Target, an ABC transporter substrate-binding protein from Comamonadaceae: MGEAGDGFMGVMPYRYYYDTSAKAPMLEKIRAMRPEYQSTAYTQGFLTAMLFTEAAKRTLDAGKPLDGKNLKAALNSIKDFDTGGLIGVPITIKGNSIPVGRVYRADMKAQKMVAASDWISLDK

Starting minibinder: MTREEVIEEIKRKYREAGFDEGAVDEGEIQLEEQMSPSEVDFALEGTLDLLNFDPDFLHNLHN

The two are predicted to dock like this:
Amino acid sequence: MGEAGDGFMGVMPYRYYYDTSAKAPMLEKIRAMRPEYQSTAYTQGFLTAMLFTEAAKRTLDAGKPLDGKNLKAALNSIKDFDTGGLIGVPITIKGNSIPVGRVYRADMKAQKMVAASDWISLDK
Amino acid sequence: MTREEVIEEIKRKYREAGFDEGAVDEGEIQLEEQMSPSEVDFALEGTLDLLNFDPDFLHNLHN
């Protein structure tokens, strides 16, 4: 089964937790805190809080209260946000999604995923 | 911690930072709409870790 499963490819919207192929300072900090594997759902939750905090900062800088209307507007203003490598390119918020991903290939011998593409746009 | 306890702790941290109650509740709804129920627990862990990882960041919003 290992040889039959080797080379499976999939698109991941967040950097694979053990992907050390490039500098990812935020992911490095997270791994120091939680060395055991974390899923892309975990990374999404972590990044969501980062984005909410950025939106709050923008809202307060504009002299506005931290209510839902102002925070939603601030979220939708975010362009080219540096995620600290949780996603390998700067991101722009477009409604419900962040339309980028990276192809990974399964290495069943090493029990890990290996990057098989650059970060690609999923928004077509 | 149970899912409910994690959610209440996250909401508490945001309210202490000055987020309106409507904004806190709306953020939870959007997360649940974007993820399957089985993924929500992992996402909540990630959110809480960010808030615990940089507690001064939320406090520094008000200087």

All structures and binding outcomes here come from prediction rather than measurement.

## Mutant 1

Gly18Tyr + Glu45Tyr + Phe57Ser is predicted to diminish binding sharply, so the starting design remains the reference until a mutant outperforms it. Originally, binder Gly18 grazes target Leu66, while binder Glu45 and Phe57 rest on target Tyr42 and Thr53, respectively. The mutant cannot be placed reliably, and no single edit can be blamed.

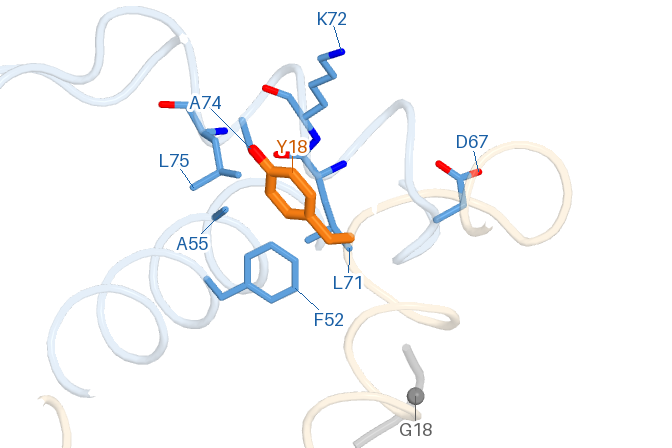
Gly18Tyr overlaid on the reference pose near target Phe52, Asp67 and Leu71, with the old side chain gray, the new one orange and target residues blue. Throughout, dashed lines are the polar contacts of just the one model drawn; some don't hold up in repeat predictions, and the text doesn't count them.

## Mutant 2

Ala23Trp underperforms in silico. The binder's small helix 2 alanine lies against target Asp67, and with tryptophan no dependable pose emerges. The indole may be too bulky for this spot.

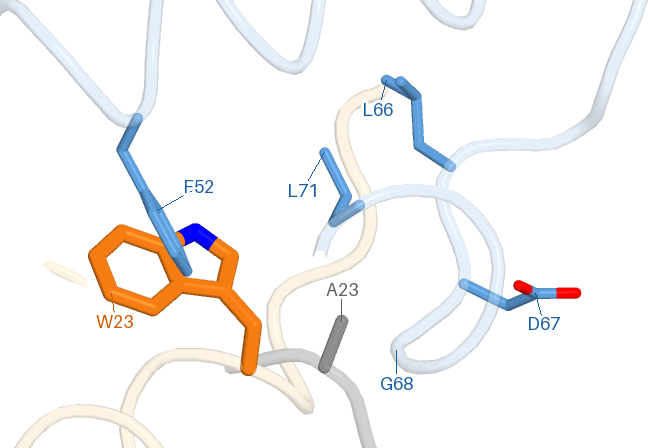
Ala23Trp overlaid on the reference pose near target Leu66, Asp67 and Leu71.

## Mutant 3

Gly27Met is predicted to boost binding greatly and becomes the reference. The helix 2 glycine hardly reaches target Phe52, whereas methionine packs against it, probably burying a hydrophobic surface left uncovered before. Binder Gln30 also gains a hydrogen bond to target Asn96.

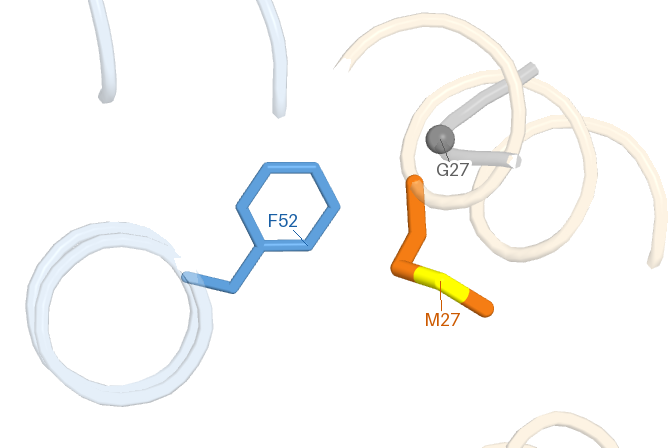
Gly27Met beside target Phe52.

## Mutant 4

Gly46Ile is predicted to bind far more weakly. The helix 3 glycine skims target Tyr42, Gly45 and Phe46, and the isoleucine version has no reliable placement. A branched side chain plausibly pushes the closely spaced helices apart.

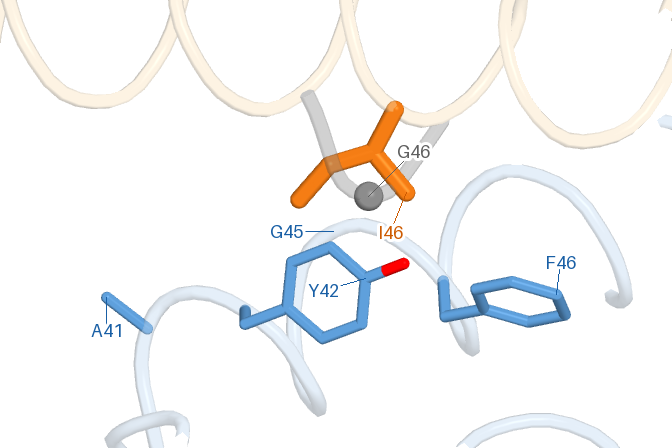
Gly46Ile with target Tyr42, Gly45 and Phe46.

## Mutant 5

Phe42Ile underperforms in silico. In helix 3, isoleucine keeps the contact with target Ala41 and adds target Tyr42. Farther away, packing shifts and binder Asp20 loses its backbone hydrogen bond to target Leu66, which may outweigh the local gain.

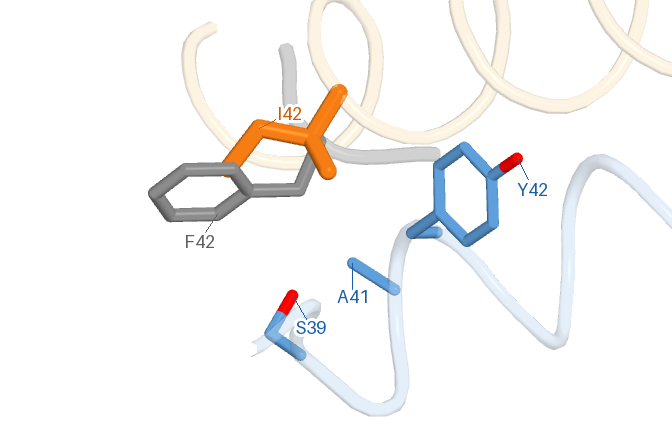
Phe42Ile near target Ser39, Ala41 and Tyr42.

## Mutant 6

Gly22Ser leaves predicted binding about the same and is not kept. The helix 2 glycine only brushes target Gly68, while serine hydrogen-bonds to its backbone. That bond may merely repay the cost of displacing water.

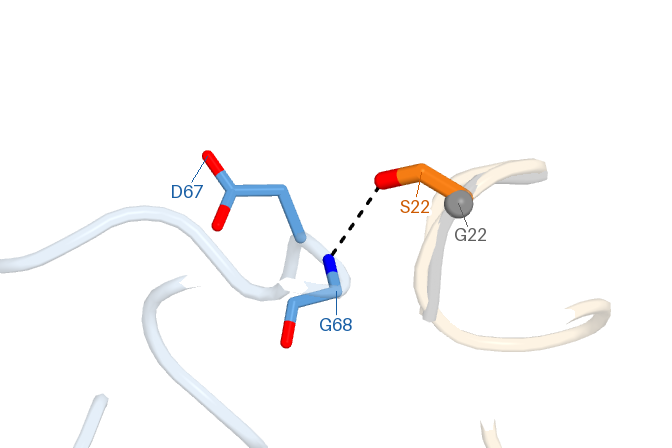
Gly22Ser beside target Asp67 and Gly68.

## Mutant 7

Glu45Gln + Leu50Lys performs on par with the reference in silico. Both lie in helix 3. Glutamine stays on target Tyr42 and adds target Arg34. Lysine retains leucine's contacts with target Phe46, Ala49 and Met50, presumably through its long hydrocarbon stem.

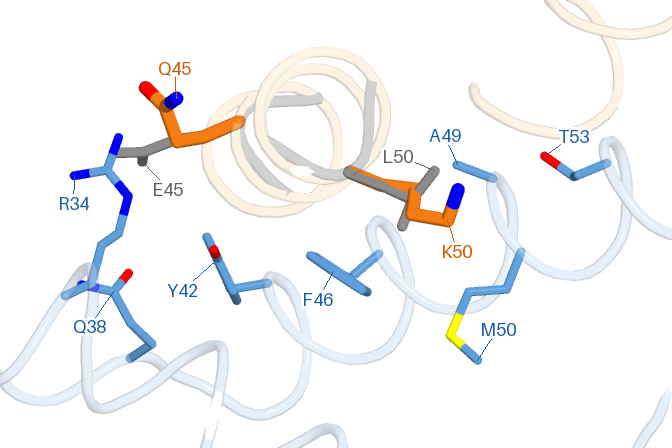
Glu45Gln + Leu50Lys with target Arg34, Tyr42, Phe46 and Met50.

## Mutant 8

Asp54Phe is predicted to bind more tightly and is carried forward. The loop aspartate has no persistent partner, but phenylalanine settles against target Lys29, Met33 and Phe46, whose nonpolar portions likely suit an aromatic ring. Binder Phe57 also picks up target Met26 and Met50, although binder Gln30 and Phe53 let go of target Asn96 and Lys29, respectively.

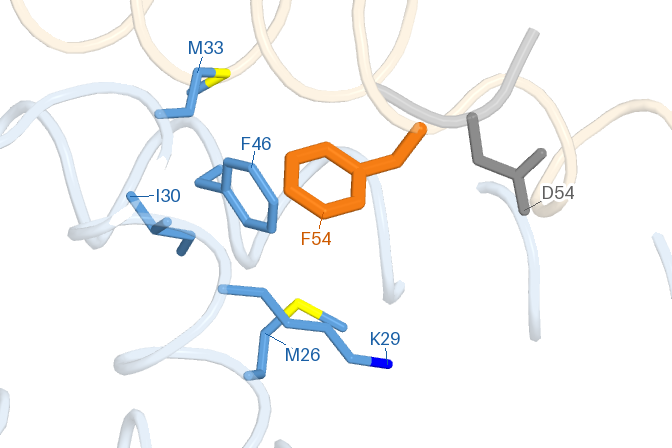
Asp54Phe with target Lys29, Met33 and Phe46.

## Mutant 9

Phe42Lys + Leu58Met is predicted to diminish binding. Binder position 42 still touches target Ala41, and position 58, in helix 4, still scarcely meets target Thr53. These unchanged contacts do not explain the loss.

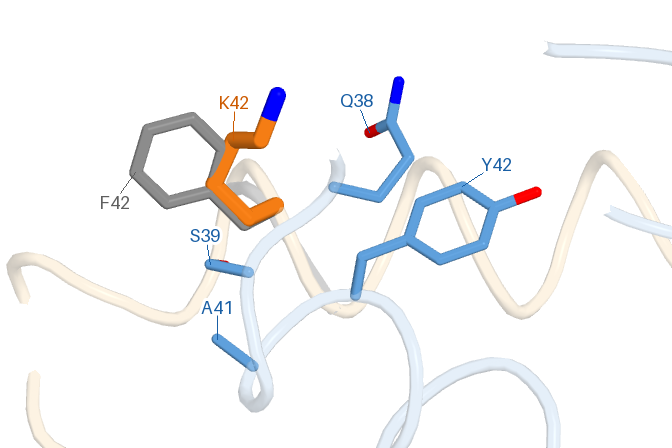
Phe42Lys near target Ala41 and Tyr42.

## Mutant 10

Gln30Met + Leu50Phe makes no clear difference to predicted binding. In helix 2, methionine keeps target Phe52 and adds target Thr48, while phenylalanine covers the same residues as leucine. Binder Phe57 loses target Met50 and Thr53, possibly offsetting any gain.

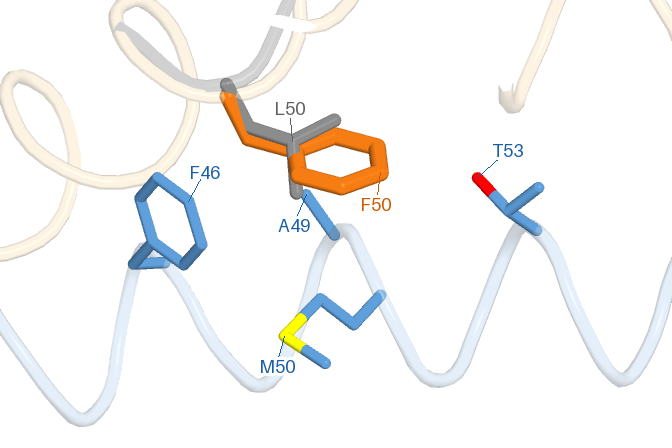
Leu50Phe with target Phe46, Ala49 and Met50.

## Mutant 11

Gln30Met alone also roughly matches the reference in silico and is set aside. Methionine extends the packing from target Phe52 to Leu75, and binder Glu26 forms a salt bridge with target Lys72. Extra contacts need not mean tighter predicted binding.

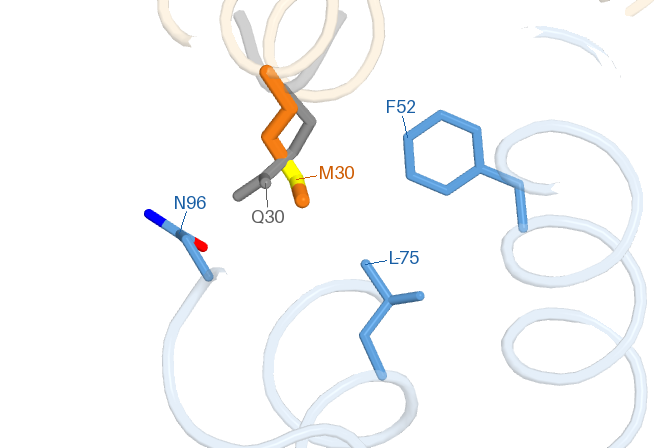
Gln30Met near target Phe52, Leu75 and Asn96.

## Mutant 12

Ala43Asp + Asp49His + Leu50Phe underperforms severely in silico. All sit in helix 3. Histidine preserves the hydrogen bond to target Tyr42 but gives up aspartate's salt bridge to target Arg34, which pairs with binder Glu45 instead. Binder Asp43 puts a charge against target Ala41, where alanine made little contact. Either edit could be costly; Leu50Phe, tolerated earlier and keeping its partners, seems less suspect.

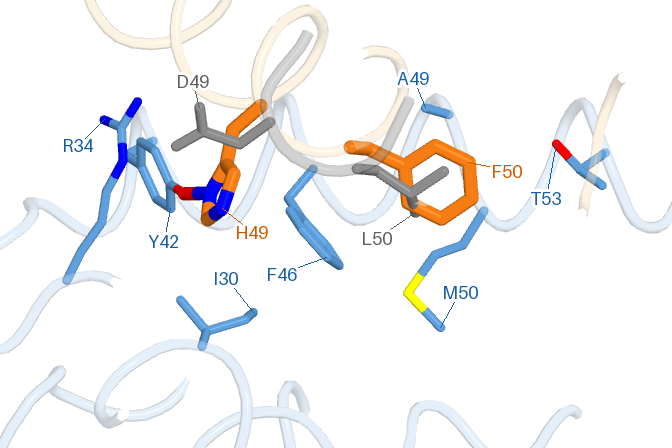
Asp49His + Leu50Phe with target Arg34, Tyr42 and Phe46.

## Mutant 13

Gly22Pro is predicted to bind more weakly. Glycine grazes target Asp67 and Gly68, and proline grazes only the latter. Its rigid ring and missing amide hydrogen may fit poorly where helix 2 meets this target loop.

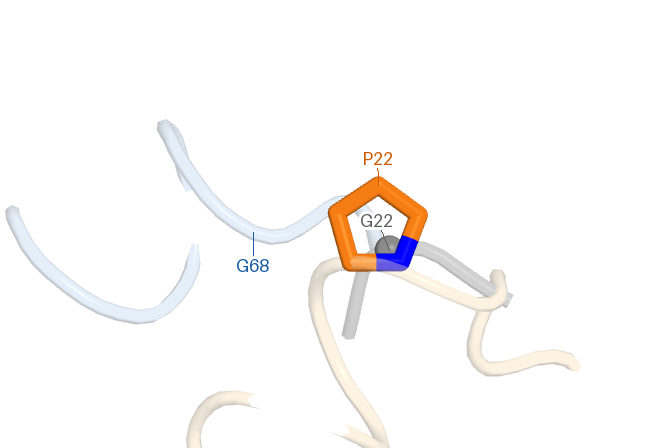
Gly22Pro beside target Gly68.

## Mutant 14

With Glu39Asp, predicted binding is essentially unchanged. Either helix 3 acid rests on target Ala41, suggesting that the extra methylene matters little. Binder Leu61 loses target Thr53 without evident cost.

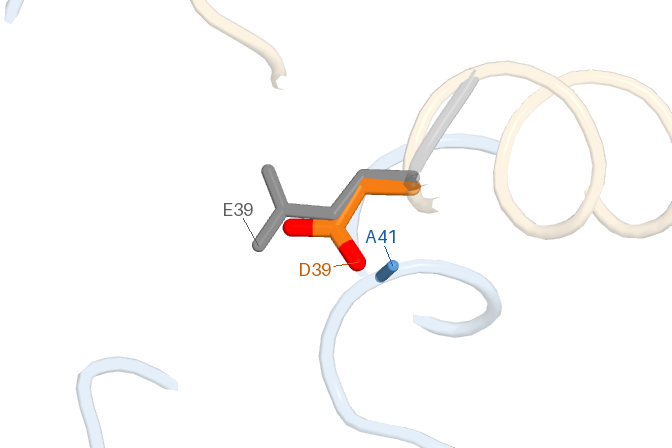
Glu39Asp beside target Ala41.

## Mutant 15

Gly22Tyr underperforms in silico. Tyrosine finds no lasting partner, and binder Ala23 and Glu26 lose target Asp67 and Lys72, respectively. Taken with serine and proline, this suggests the position needs a small residue that leaves the backbone unconstrained.

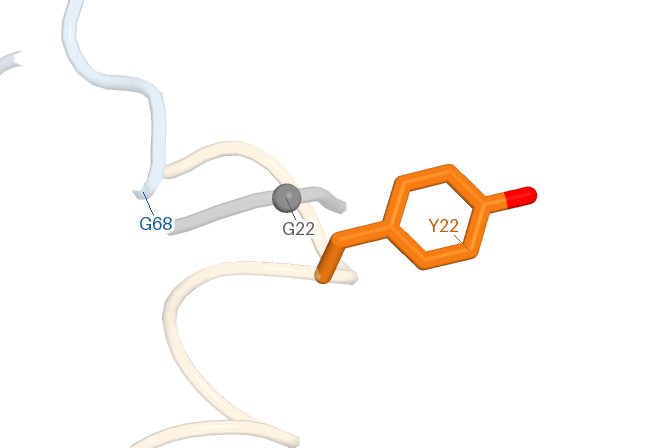
Gly22Tyr near target Gly68.

## Mutant 16

Glu26Asp + Glu45Gln + Phe54Asn is predicted to diminish binding. The shorter helix 2 acid no longer reaches target Lys72, glutamine again adds target Arg34, and asparagine abandons target Lys29, Met33 and Phe46. Losing the ring is a likely cause, given mutant 8, but is not isolated here.

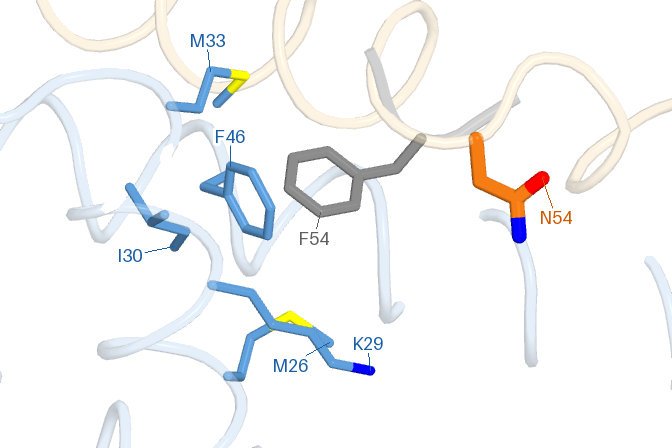
Phe54Asn with target Lys29, Met33 and Phe46.

## Mutant 17

Asp20Leu + Gly22Ser + Gln30Met outperforms the reference in silico, and all three edits are kept. The loop leucine retains the backbone hydrogen bond to target Leu66, adds packing there and removes a negative charge beside target Asp67. Serine again bonds to target Gly68, and methionine reaches target Leu75. Since those two were neutral alone, relief of charge repulsion and better packing by leucine are plausible causes, though the edits may cooperate.

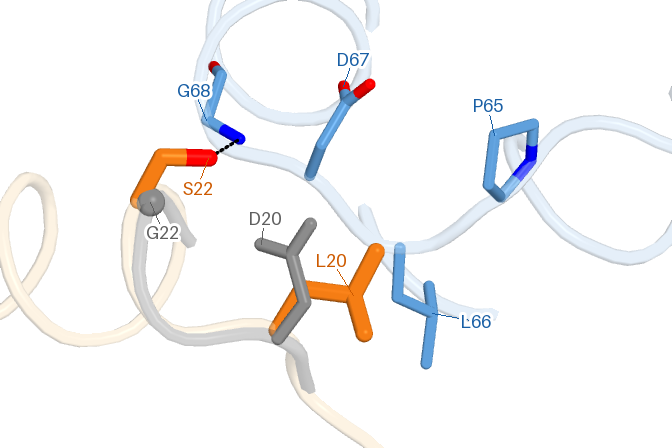
Asp20Leu + Gly22Ser with target Leu66, Asp67 and Gly68.

## Mutant 18

Phe19Ile + Met30Tyr is predicted to boost binding and becomes the reference. In the binder loop, isoleucine holds target Leu66 but drops target Ala56 and Leu71. Tyrosine keeps target Phe52 and Leu75 and spreads to target Thr48 and Asn96, a mixed surface that may suit a ring with a polar tip. Binder Gln34 also gains a hydrogen bond to target Gln44. Neither edit can be credited alone.

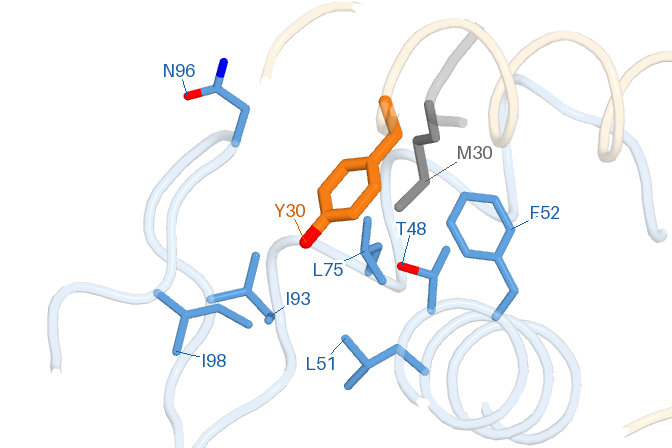
Met30Tyr with target Thr48, Phe52, Leu75 and Asn96.

## Best design

Mutant 18 is the best overall and is predicted to bind far more tightly than the start. It carries Phe19Ile + Asp20Leu + Gly22Ser + Gly27Met + Gln30Tyr + Asp54Phe.

Final sequence: MTREEVIEEIKRKYREAGILESAVDEMEIYLEEQMSPSEVDFALEGTLDLLNFFPDFLHNLHN

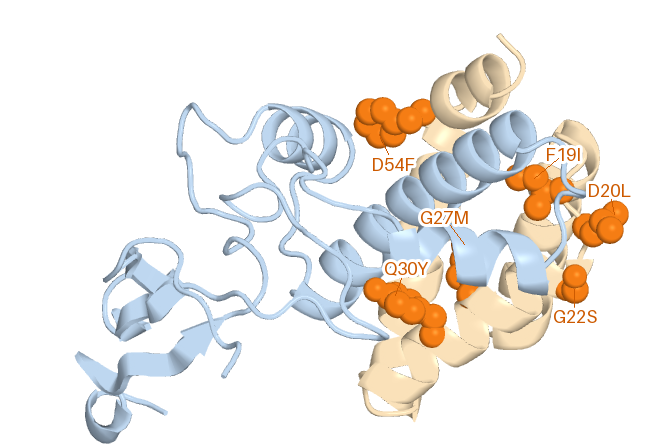
The final complex, with the target pale blue, the binder pale orange and side chains that differ from the start as orange spheres.

## What the target wants

The predictions favor hydrophobic coverage of the target's helices. The clearest cases are binder Met27 on target Phe52 and binder Phe54 on target Lys29, Met33 and Phe46. Binder Ile19, Leu20 and Tyr30 are supported only in combinations, which suggest aliphatic side chains by target Leu66 and a polar aromatic between target Phe52 and Asn96. Binder Leu50, Phe57 and Leu61 extend the packing, with position 50 accepting lysine or phenylalanine in paired edits.

The modelled polar anchors include binder Asp49 with target Arg34 and Tyr42, binder Thr47 with target Gly45, and the backbone of binder position 20 with target Leu66.

On the binder, the predictions favor keeping glycine at 46, alanine at 23, glycine or serine at 22, and phenylalanine at 42. They argue against bulk at 22, 23 and 46, proline at 22 and, less certainly, an acid beside target Asp67 or the loss of binder Asp49.